User: The target is a spore coat protein U domain-containing protein from Alphaproteobacteria.

Target sequence: MTWKRLIGSLVLLCSGPGAAQALQLAVPFQARINIETSCAVVADNLDFGNVGTINGGETASATVTVNCSQGTPYTLSFNPLLSITAYNGAMVNGANSVAYSAALNSAGGIGPGAAAILGLLLPQATPAAGIYTDNRTVYLSY

Starting nanobody, numbered sequentially along the chain: QVQLVESGGGLVQVGGSLRLSCVVSGSIFSNSFVGWYRQAPGKRREMVADILSVDFTVYAGSVKGRFTISRDNAKKTSYLQMNNVKPEDTGVYYCRLFGLSSYWGQGTQVTVSS

Predicted starting complex, target first:
Amino acid sequence: MTWKRLIGSLVLLCSGPGAAQALQLAVPFQARINIETSCAVVADNLDFGNVGTINGGETASATVTVNCSQGTPYTLSFNPLLSITAYNGAMVNGANSVAYSAALNSAGGIGPGAAAILGLLLPQATPAAGIYTDNRTVYLSY
Amino acid sequence: QVQLVESGGGLVQVGGSLRLSCVVSGSIFSNSFVGWYRQAPGKRREMVADILSVDFTVYAGSVKGRFTISRDNAKKTSYLQMNNVKPEDTGVYYCRLFGLSSYWGQGTQVTVSS
Repeated sequence: MTWKRLIGSLVLLCSGPGAAQALQLAVPFQARINIETSCAVVADNLDFGNVGTINGGETASATVTVNCSQGTPYTLSFNPLLSITAYNGAMVNGANSVAYSAALNSAGGIGPGAAAILGLLLPQATPAAGIYTDNRTVYLSY
Repeated sequence: QVQLVESGGGLVQVGGSLRLSCVVSGSIFSNSFVGWYRQAPGKRREMVADILSVDFTVYAGSVKGRFTISRDNAKKTSYLQMNNVKPEDTGVYYCRLFGLSSYWGQGTQVTVSS
């Protein structure tokens, strides 16, 4: 009987096809992100500029820039509780005043977006020279 | 291109009525204020009425209670209904579309005669 000695040439079994089809383990994982809704808003000043005589019909505009998350509905108002998109106001300097009206050209949208505050001077007597101001607020709700 | 075309001007007797129309071409109508202004010979153009929102309209004191401004956004048209007209209402009437920019019509003559 033939004695073929398998020298345990620990053979660099380097490699055989078994390496190409090696044992394999697999584990699942999940990538995830949470994108939250968010809004920011800024408004330019409503500035009628330099006016010598008020005739009525002088206009000004201010941009309201709305930076909400894409697809976020929002509203704009001059009042925190009511939907108010226009008002009569007065810019004041001491005892003197200048009457004006203002309006938003839009009550809202789906962000991001923009609106304008449009102002109008009414016919009135021109008061004393000076800087006349009225502090106002635009409310964004989302 | 934005164009404003007035119509409906003409001769009207004192105490009579007249309706002016202004058709606006272009896409900016619904985002703009609409108004009517007038100019008599030798006088500066003066405000008659402006619509600032659906519930917010301003009138010159001389026309309040007699004139009514309105708008139809679907037709891109503004209207000035003039009732109980007086000789001082004589002049050229201009429609105005305003917002970030201002646009004017060419004007329509209204003449009030006794």

Model: All structures and outcomes here come from comparing computed models of the complex, not from measurements.

User: Is the candidate with aspartate in place of the binder's Asn31 worse at binding than the starting design?

Model: No, they're predicted to be comparable, so the starting design remains the current lead. Both side chains only graze the target's Asn105 from CDR1, which may be why the added charge matters little.

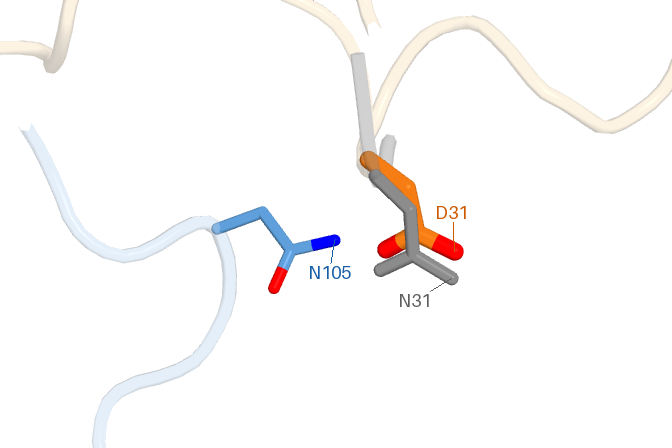
Aspartate (orange) in place of Asn31 (gray), with the target's Asn105 (blue). Each close-up shows one of several predicted models, with close polar atoms joined by dashes; a bond that most other predictions lack is treated as absent in the text.

User: Does asparagine in place of Gly99 leave the binder with less affinity?

Model: No, it's predicted to hold far more, and this becomes the current lead. Glycine in CDR3 hardly reaches the target's Leu118, whereas asparagine's amide hydrogen-bonds to the target's Asn105. Binder residues Asn31, Phe33 and Met47 also gain contacts, though Leu52 loses one, so the benefit may extend beyond that bond.

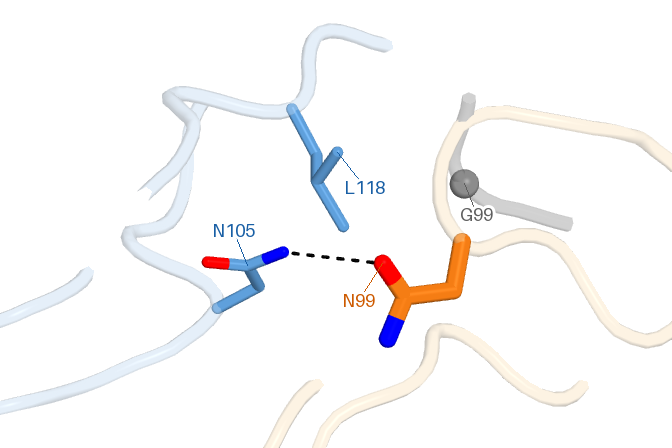
Asparagine in place of Gly99, with the target's Asn105 and Leu118.

User: Is aspartate in place of Ser30 expected to enhance or reduce affinity?

Model: It's expected to do neither, and serine stays. Neither residue makes a lasting target contact from this CDR1 position.

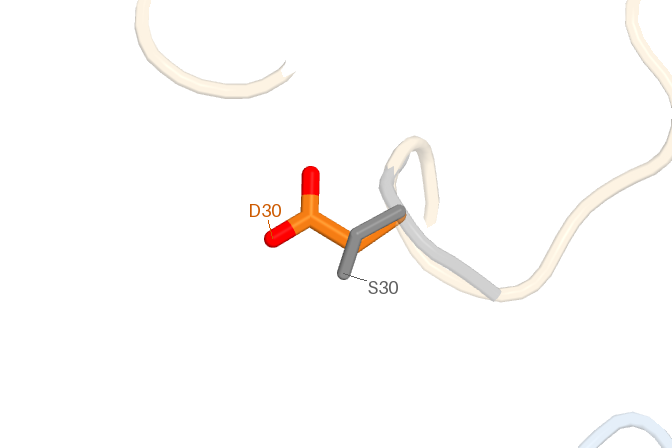
Aspartate in place of Ser30, with no target residue close enough to show.

User: Is binding worse with asparagine in place of Asp50?

Model: No, it's modelled as comparable, and aspartate stays. Both similarly shaped residues rest against the target's Leu120, suggesting that this CDR2 position doesn't need a charge.

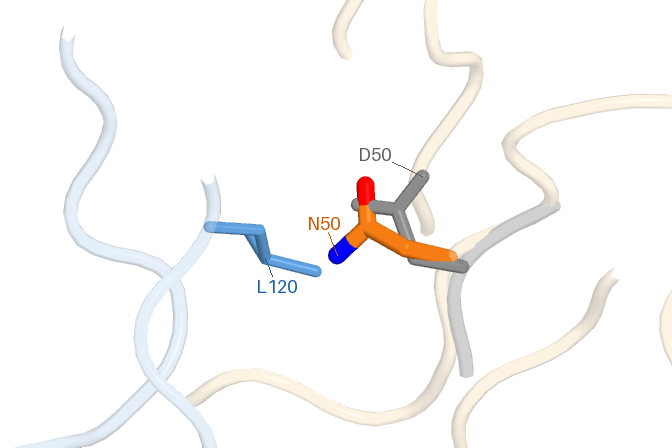
Asparagine in place of Asp50, with the target's Leu120.

User: Does the candidate with isoleucine in place of Val58 retain less affinity?

Model: No, its predicted affinity is higher, making it the current lead. Valine in CDR2 sits against the target's Leu122, while the larger isoleucine lightly brushes Ser101, Leu120, Leu122 and Pro123. The target's Leu120 gains contact with binder Phe98 but loses binder Met47, and binder Arg44 loses a hydrogen bond. These mixed changes don't clearly explain the gain.

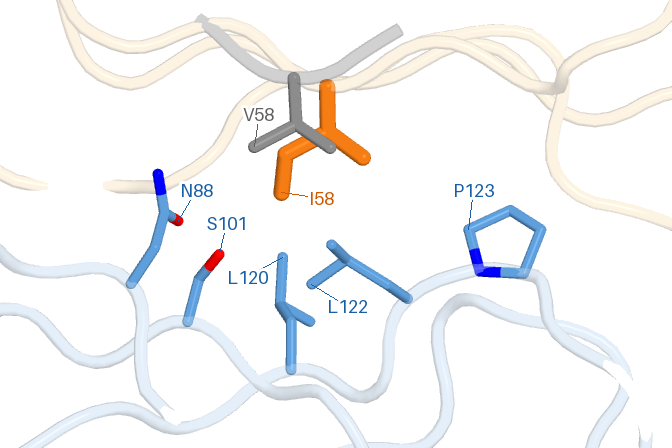
Isoleucine in place of Val58, with the target's Ser101, Leu120, Leu122 and Pro123.

User: Is threonine in place of Asn31 affinity-enhancing or affinity-reducing?

Model: It's expected to be reducing, so it is set aside. In the current lead, Asn31 lies against the target's Asn105 and hydrogen-bonds to its backbone. Threonine only skims that residue and the target's Leu118, perhaps because its hydroxyl has less reach than the amide.

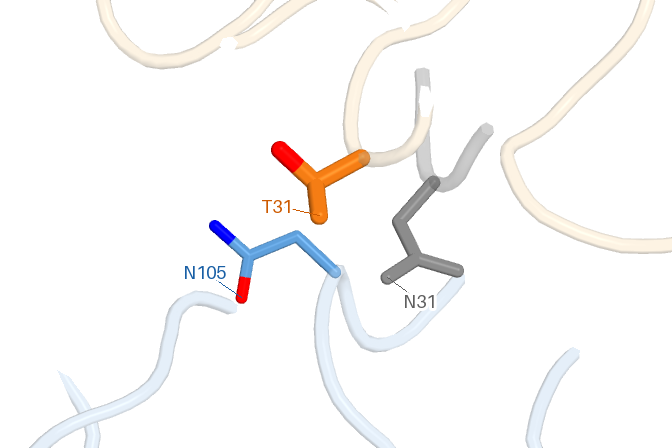
Threonine in place of Asn31, with the target's Asn105.

User: Is lysine in place of Asn31 worse for binding?

Model: Yes, far worse in the prediction, so asparagine stays. Lysine also loses the backbone bond, keeping only faint contact with the target's Asn105 and Leu118. Its long, charged side chain probably fits poorly where a compact one sat.

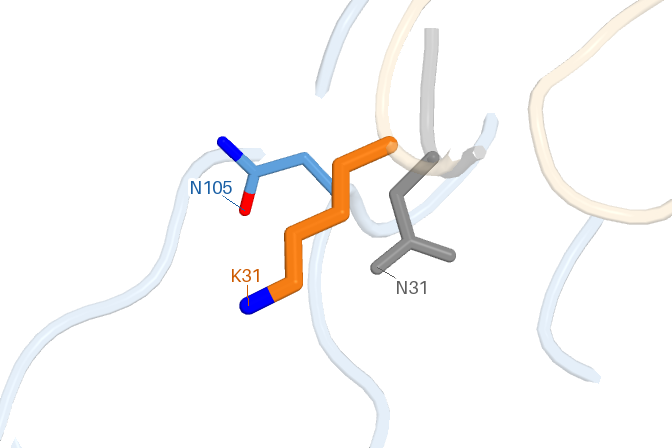
Lysine in place of Asn31, with the target's Asn105.

User: Does putting glycine back in place of Asn99 leave less affinity?

Model: Yes, the modelled affinity is much lower, and the current lead stands. The hydrogen bond to the target's Asn105 disappears, and binder residues Asn31, Phe33 and Phe56 each lose a contact. In this setting, asparagine appears to steady the surrounding interface.

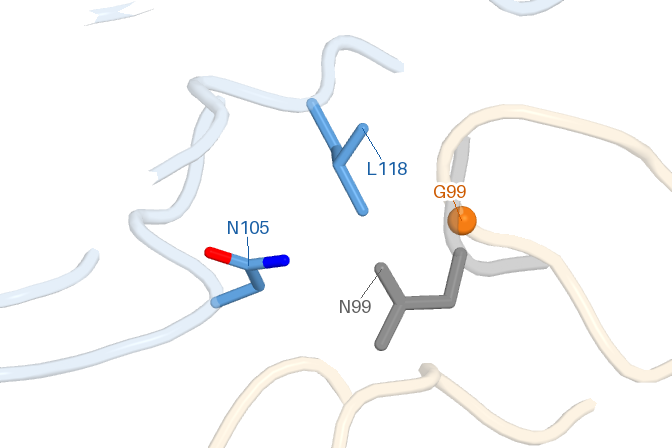
Glycine in place of Asn99, with the target's Asn105 and Leu118.

User: Should tyrosine in place of Arg96 enhance or reduce affinity?

Model: It's expected to reduce it sharply, so arginine stays. Arginine reaches from CDR3 to hydrogen-bond with the backbone of the target's Gly57, while tyrosine merely grazes the target's Thr59. A rigid ring probably cannot position a donor as a flexible chain can.

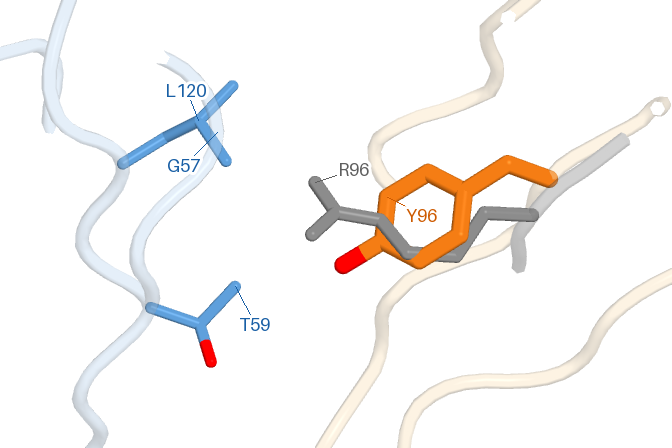
Tyrosine in place of Arg96, with the target's Gly57, Thr59 and Leu120.

User: Is the candidate with histidine in place of Phe98 a worse binder than the current lead?

Model: Yes, it's predicted to be worse and is dropped. This CDR3 phenylalanine lies against the target's Thr59, Leu118 and Leu120. Histidine keeps Thr59 and bonds to the target's Gly119 backbone, but that apparently doesn't repay losing both hydrophobic leucine contacts.

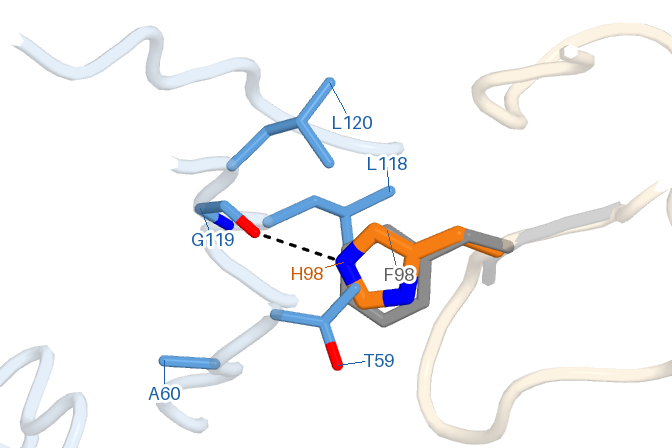
Histidine in place of Phe98, with the target's Thr59, Leu118, Gly119 and Leu120.

User: Does the binder retain less affinity with isoleucine in place of Asp50?

Model: Yes, far less by prediction, so aspartate stays. Isoleucine still meets the target's Leu120, but binder residues Phe33, Met47 and Leu52 each lose a contact, despite new hydrogen bonds elsewhere. The branched, nonpolar side chain may unsettle its neighbours.

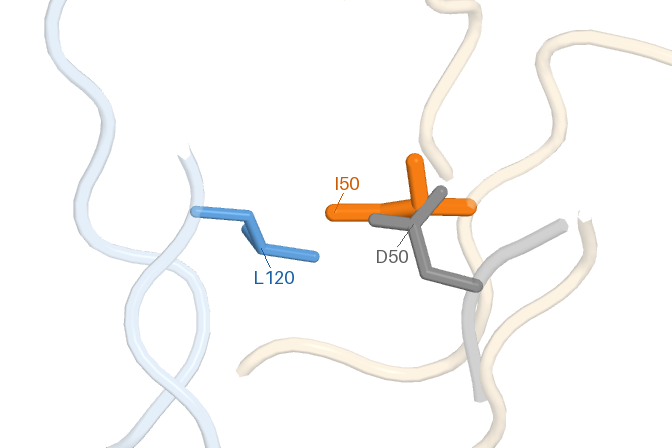
Isoleucine in place of Asp50, with the target's Leu120.

User: Is leucine in place of Phe98 affinity-enhancing or affinity-reducing?

Model: It's expected to be strongly reducing, and phenylalanine stays. Leucine keeps the target's Thr59 and Leu118 but misses Leu120, which also loses contact with binder Phe33. Hydrophobicity alone seems insufficient without the broad ring.

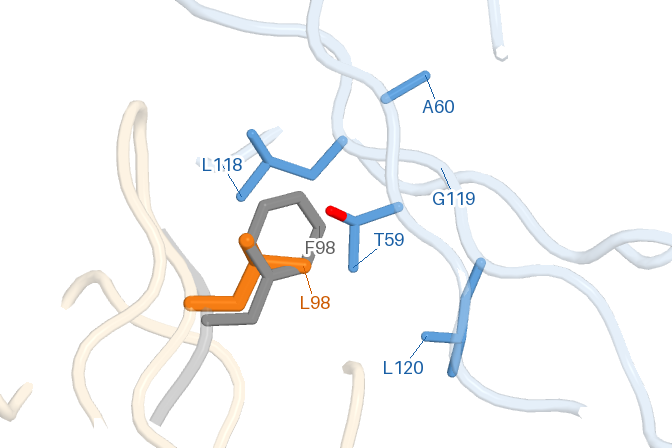
Leucine in place of Phe98, with the target's Thr59, Leu118 and Leu120.

User: Is binding worse with phenylalanine in place of Leu52?

Model: No, it's predicted to be better, and the substitution joins Asn99 and Ile58 in the current lead. Leucine in CDR2 contacts the target's Ala103, while phenylalanine covers both Ala103 and Ala86. These small alanines plausibly leave room for a larger nonpolar ring.

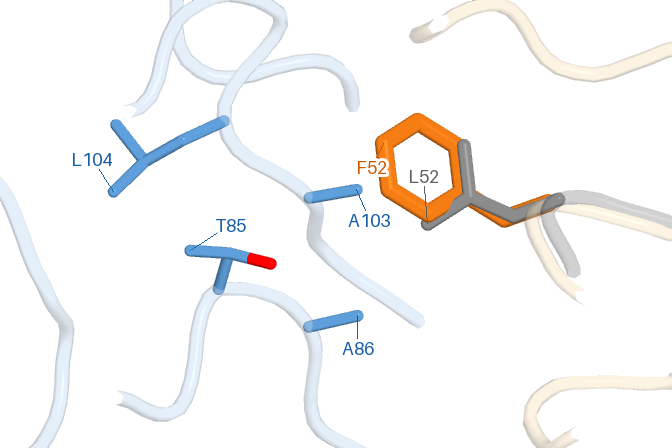
Phenylalanine in place of Leu52, with the target's Ala86 and Ala103.

User: Does lysine in place of Arg96 leave less affinity?

Model: No, the computed affinity is about the same, and arginine stays. Lysine preserves the bond to the target's Gly57 backbone, suggesting that either long, positively charged donor serves.

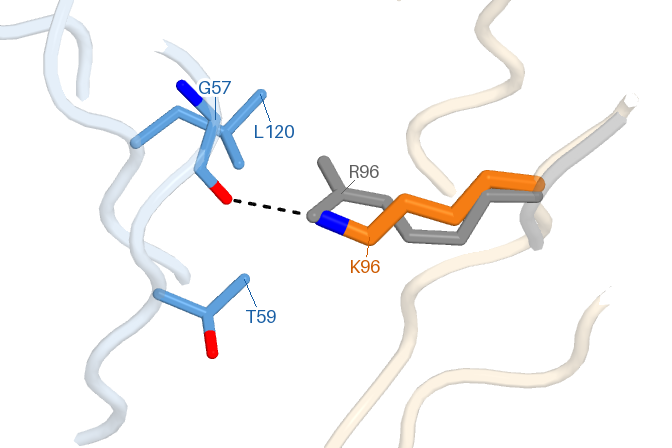
Lysine in place of Arg96, with the target's Gly57, Thr59 and Leu120.

User: Should leucine in place of Phe56 enhance or reduce affinity?

Model: Neither is expected, so the current lead stands. This CDR2 phenylalanine touches the target's Ala86, Tyr87, Asn88 and Ser101. Leucine keeps only Ala86 and Ser101, so the other contacts seem to add little.

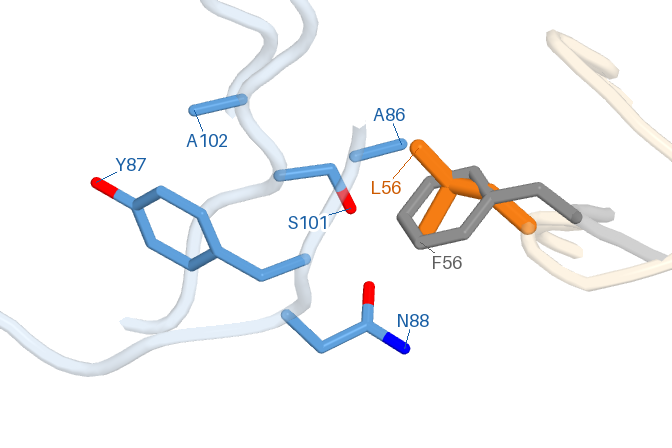
Leucine in place of Phe56, with the target's Ala86, Tyr87, Asn88 and Ser101.

User: With Phe52 now in the binder, is glycine in place of Asn99 worse for binding?

Model: No, this time they're predicted to be comparable, and asparagine stays. Glycine again loses the bond to the target's Asn105 and scarcely reaches Leu118, but the other contacts survive. Phe52 may make the interface less dependent on Asn99.

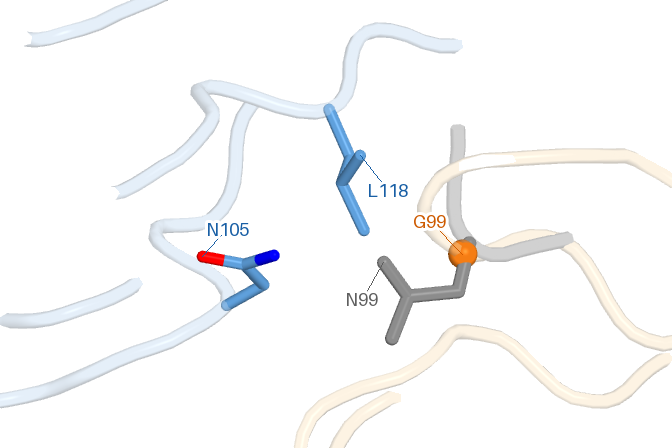
Glycine in place of Asn99, with the target's Asn105 and Leu118.

User: Does the candidate with glutamate in place of Leu100 retain less affinity?

Model: No, it's modelled to retain about the same, and leucine stays. Both residues touch the target's Ala116 from CDR3, so this contact apparently tolerates a charge.

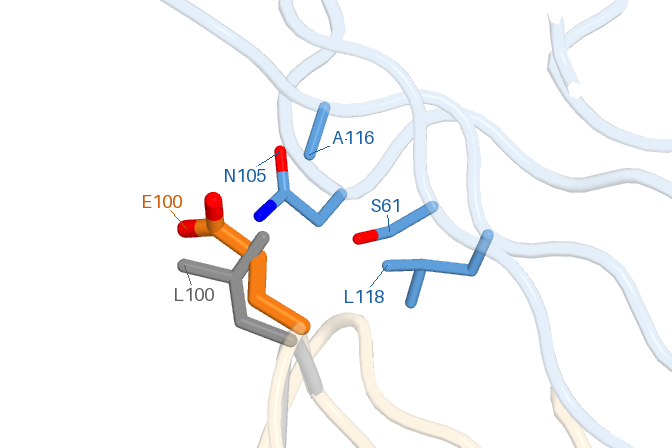
Glutamate in place of Leu100, with the target's Ser61, Asn105, Ala116 and Leu118.

User: Which design comes out best?

Model: The one combining phenylalanine in place of Leu52, isoleucine in place of Val58 and asparagine in place of Gly99. It is predicted to bind far better than the start, with a confidently modelled interface.

Final sequence: QVQLVESGGGLVQVGGSLRLSCVVSGSIFSNSFVGWYRQAPGKRREMVADIFSVDFTIYAGSVKGRFTISRDNAKKTSYLQMNNVKPEDTGVYYCRLFNLSSYWGQGTQVTVSS

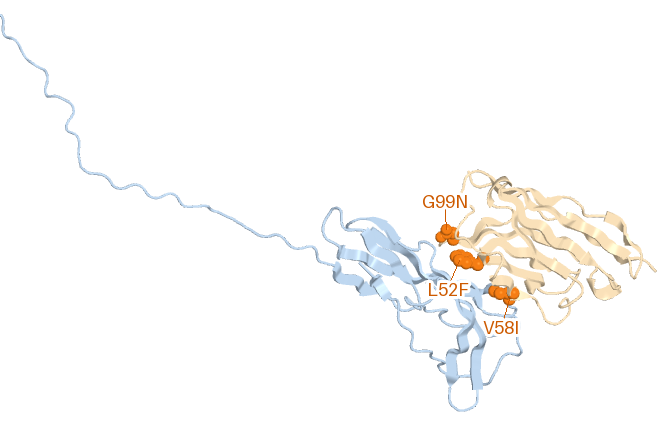
The final complex, with the target pale blue, the binder pale orange and the substituted side chains as orange spheres.

User: What does this target want from a binder?

Model: The predictions favor aromatic rings over its nonpolar strand residues: binder Phe98 across the target's Thr59, Leu118 and Leu120, and binder Phe52 over Ala86 and Ala103. They also prefer isoleucine to valine at binder position 58, beside the target's Leu122.

Among polar contacts, they favor arginine or lysine at 96 to reach the target's Gly57 backbone, and asparagines at 31 and 99 beside the target's Asn105. Asn99 matters less once Phe52 is present, and aspartate at 31 is tolerated in the starting design, the only setting where it is tried. Position 50 suits a compact, polar aspartate or asparagine, while 30, 56 and 100 each accept the one substitution tried.

The predictions argue against threonine or lysine at 31, isoleucine at 50, tyrosine at 96, and histidine or leucine at 98.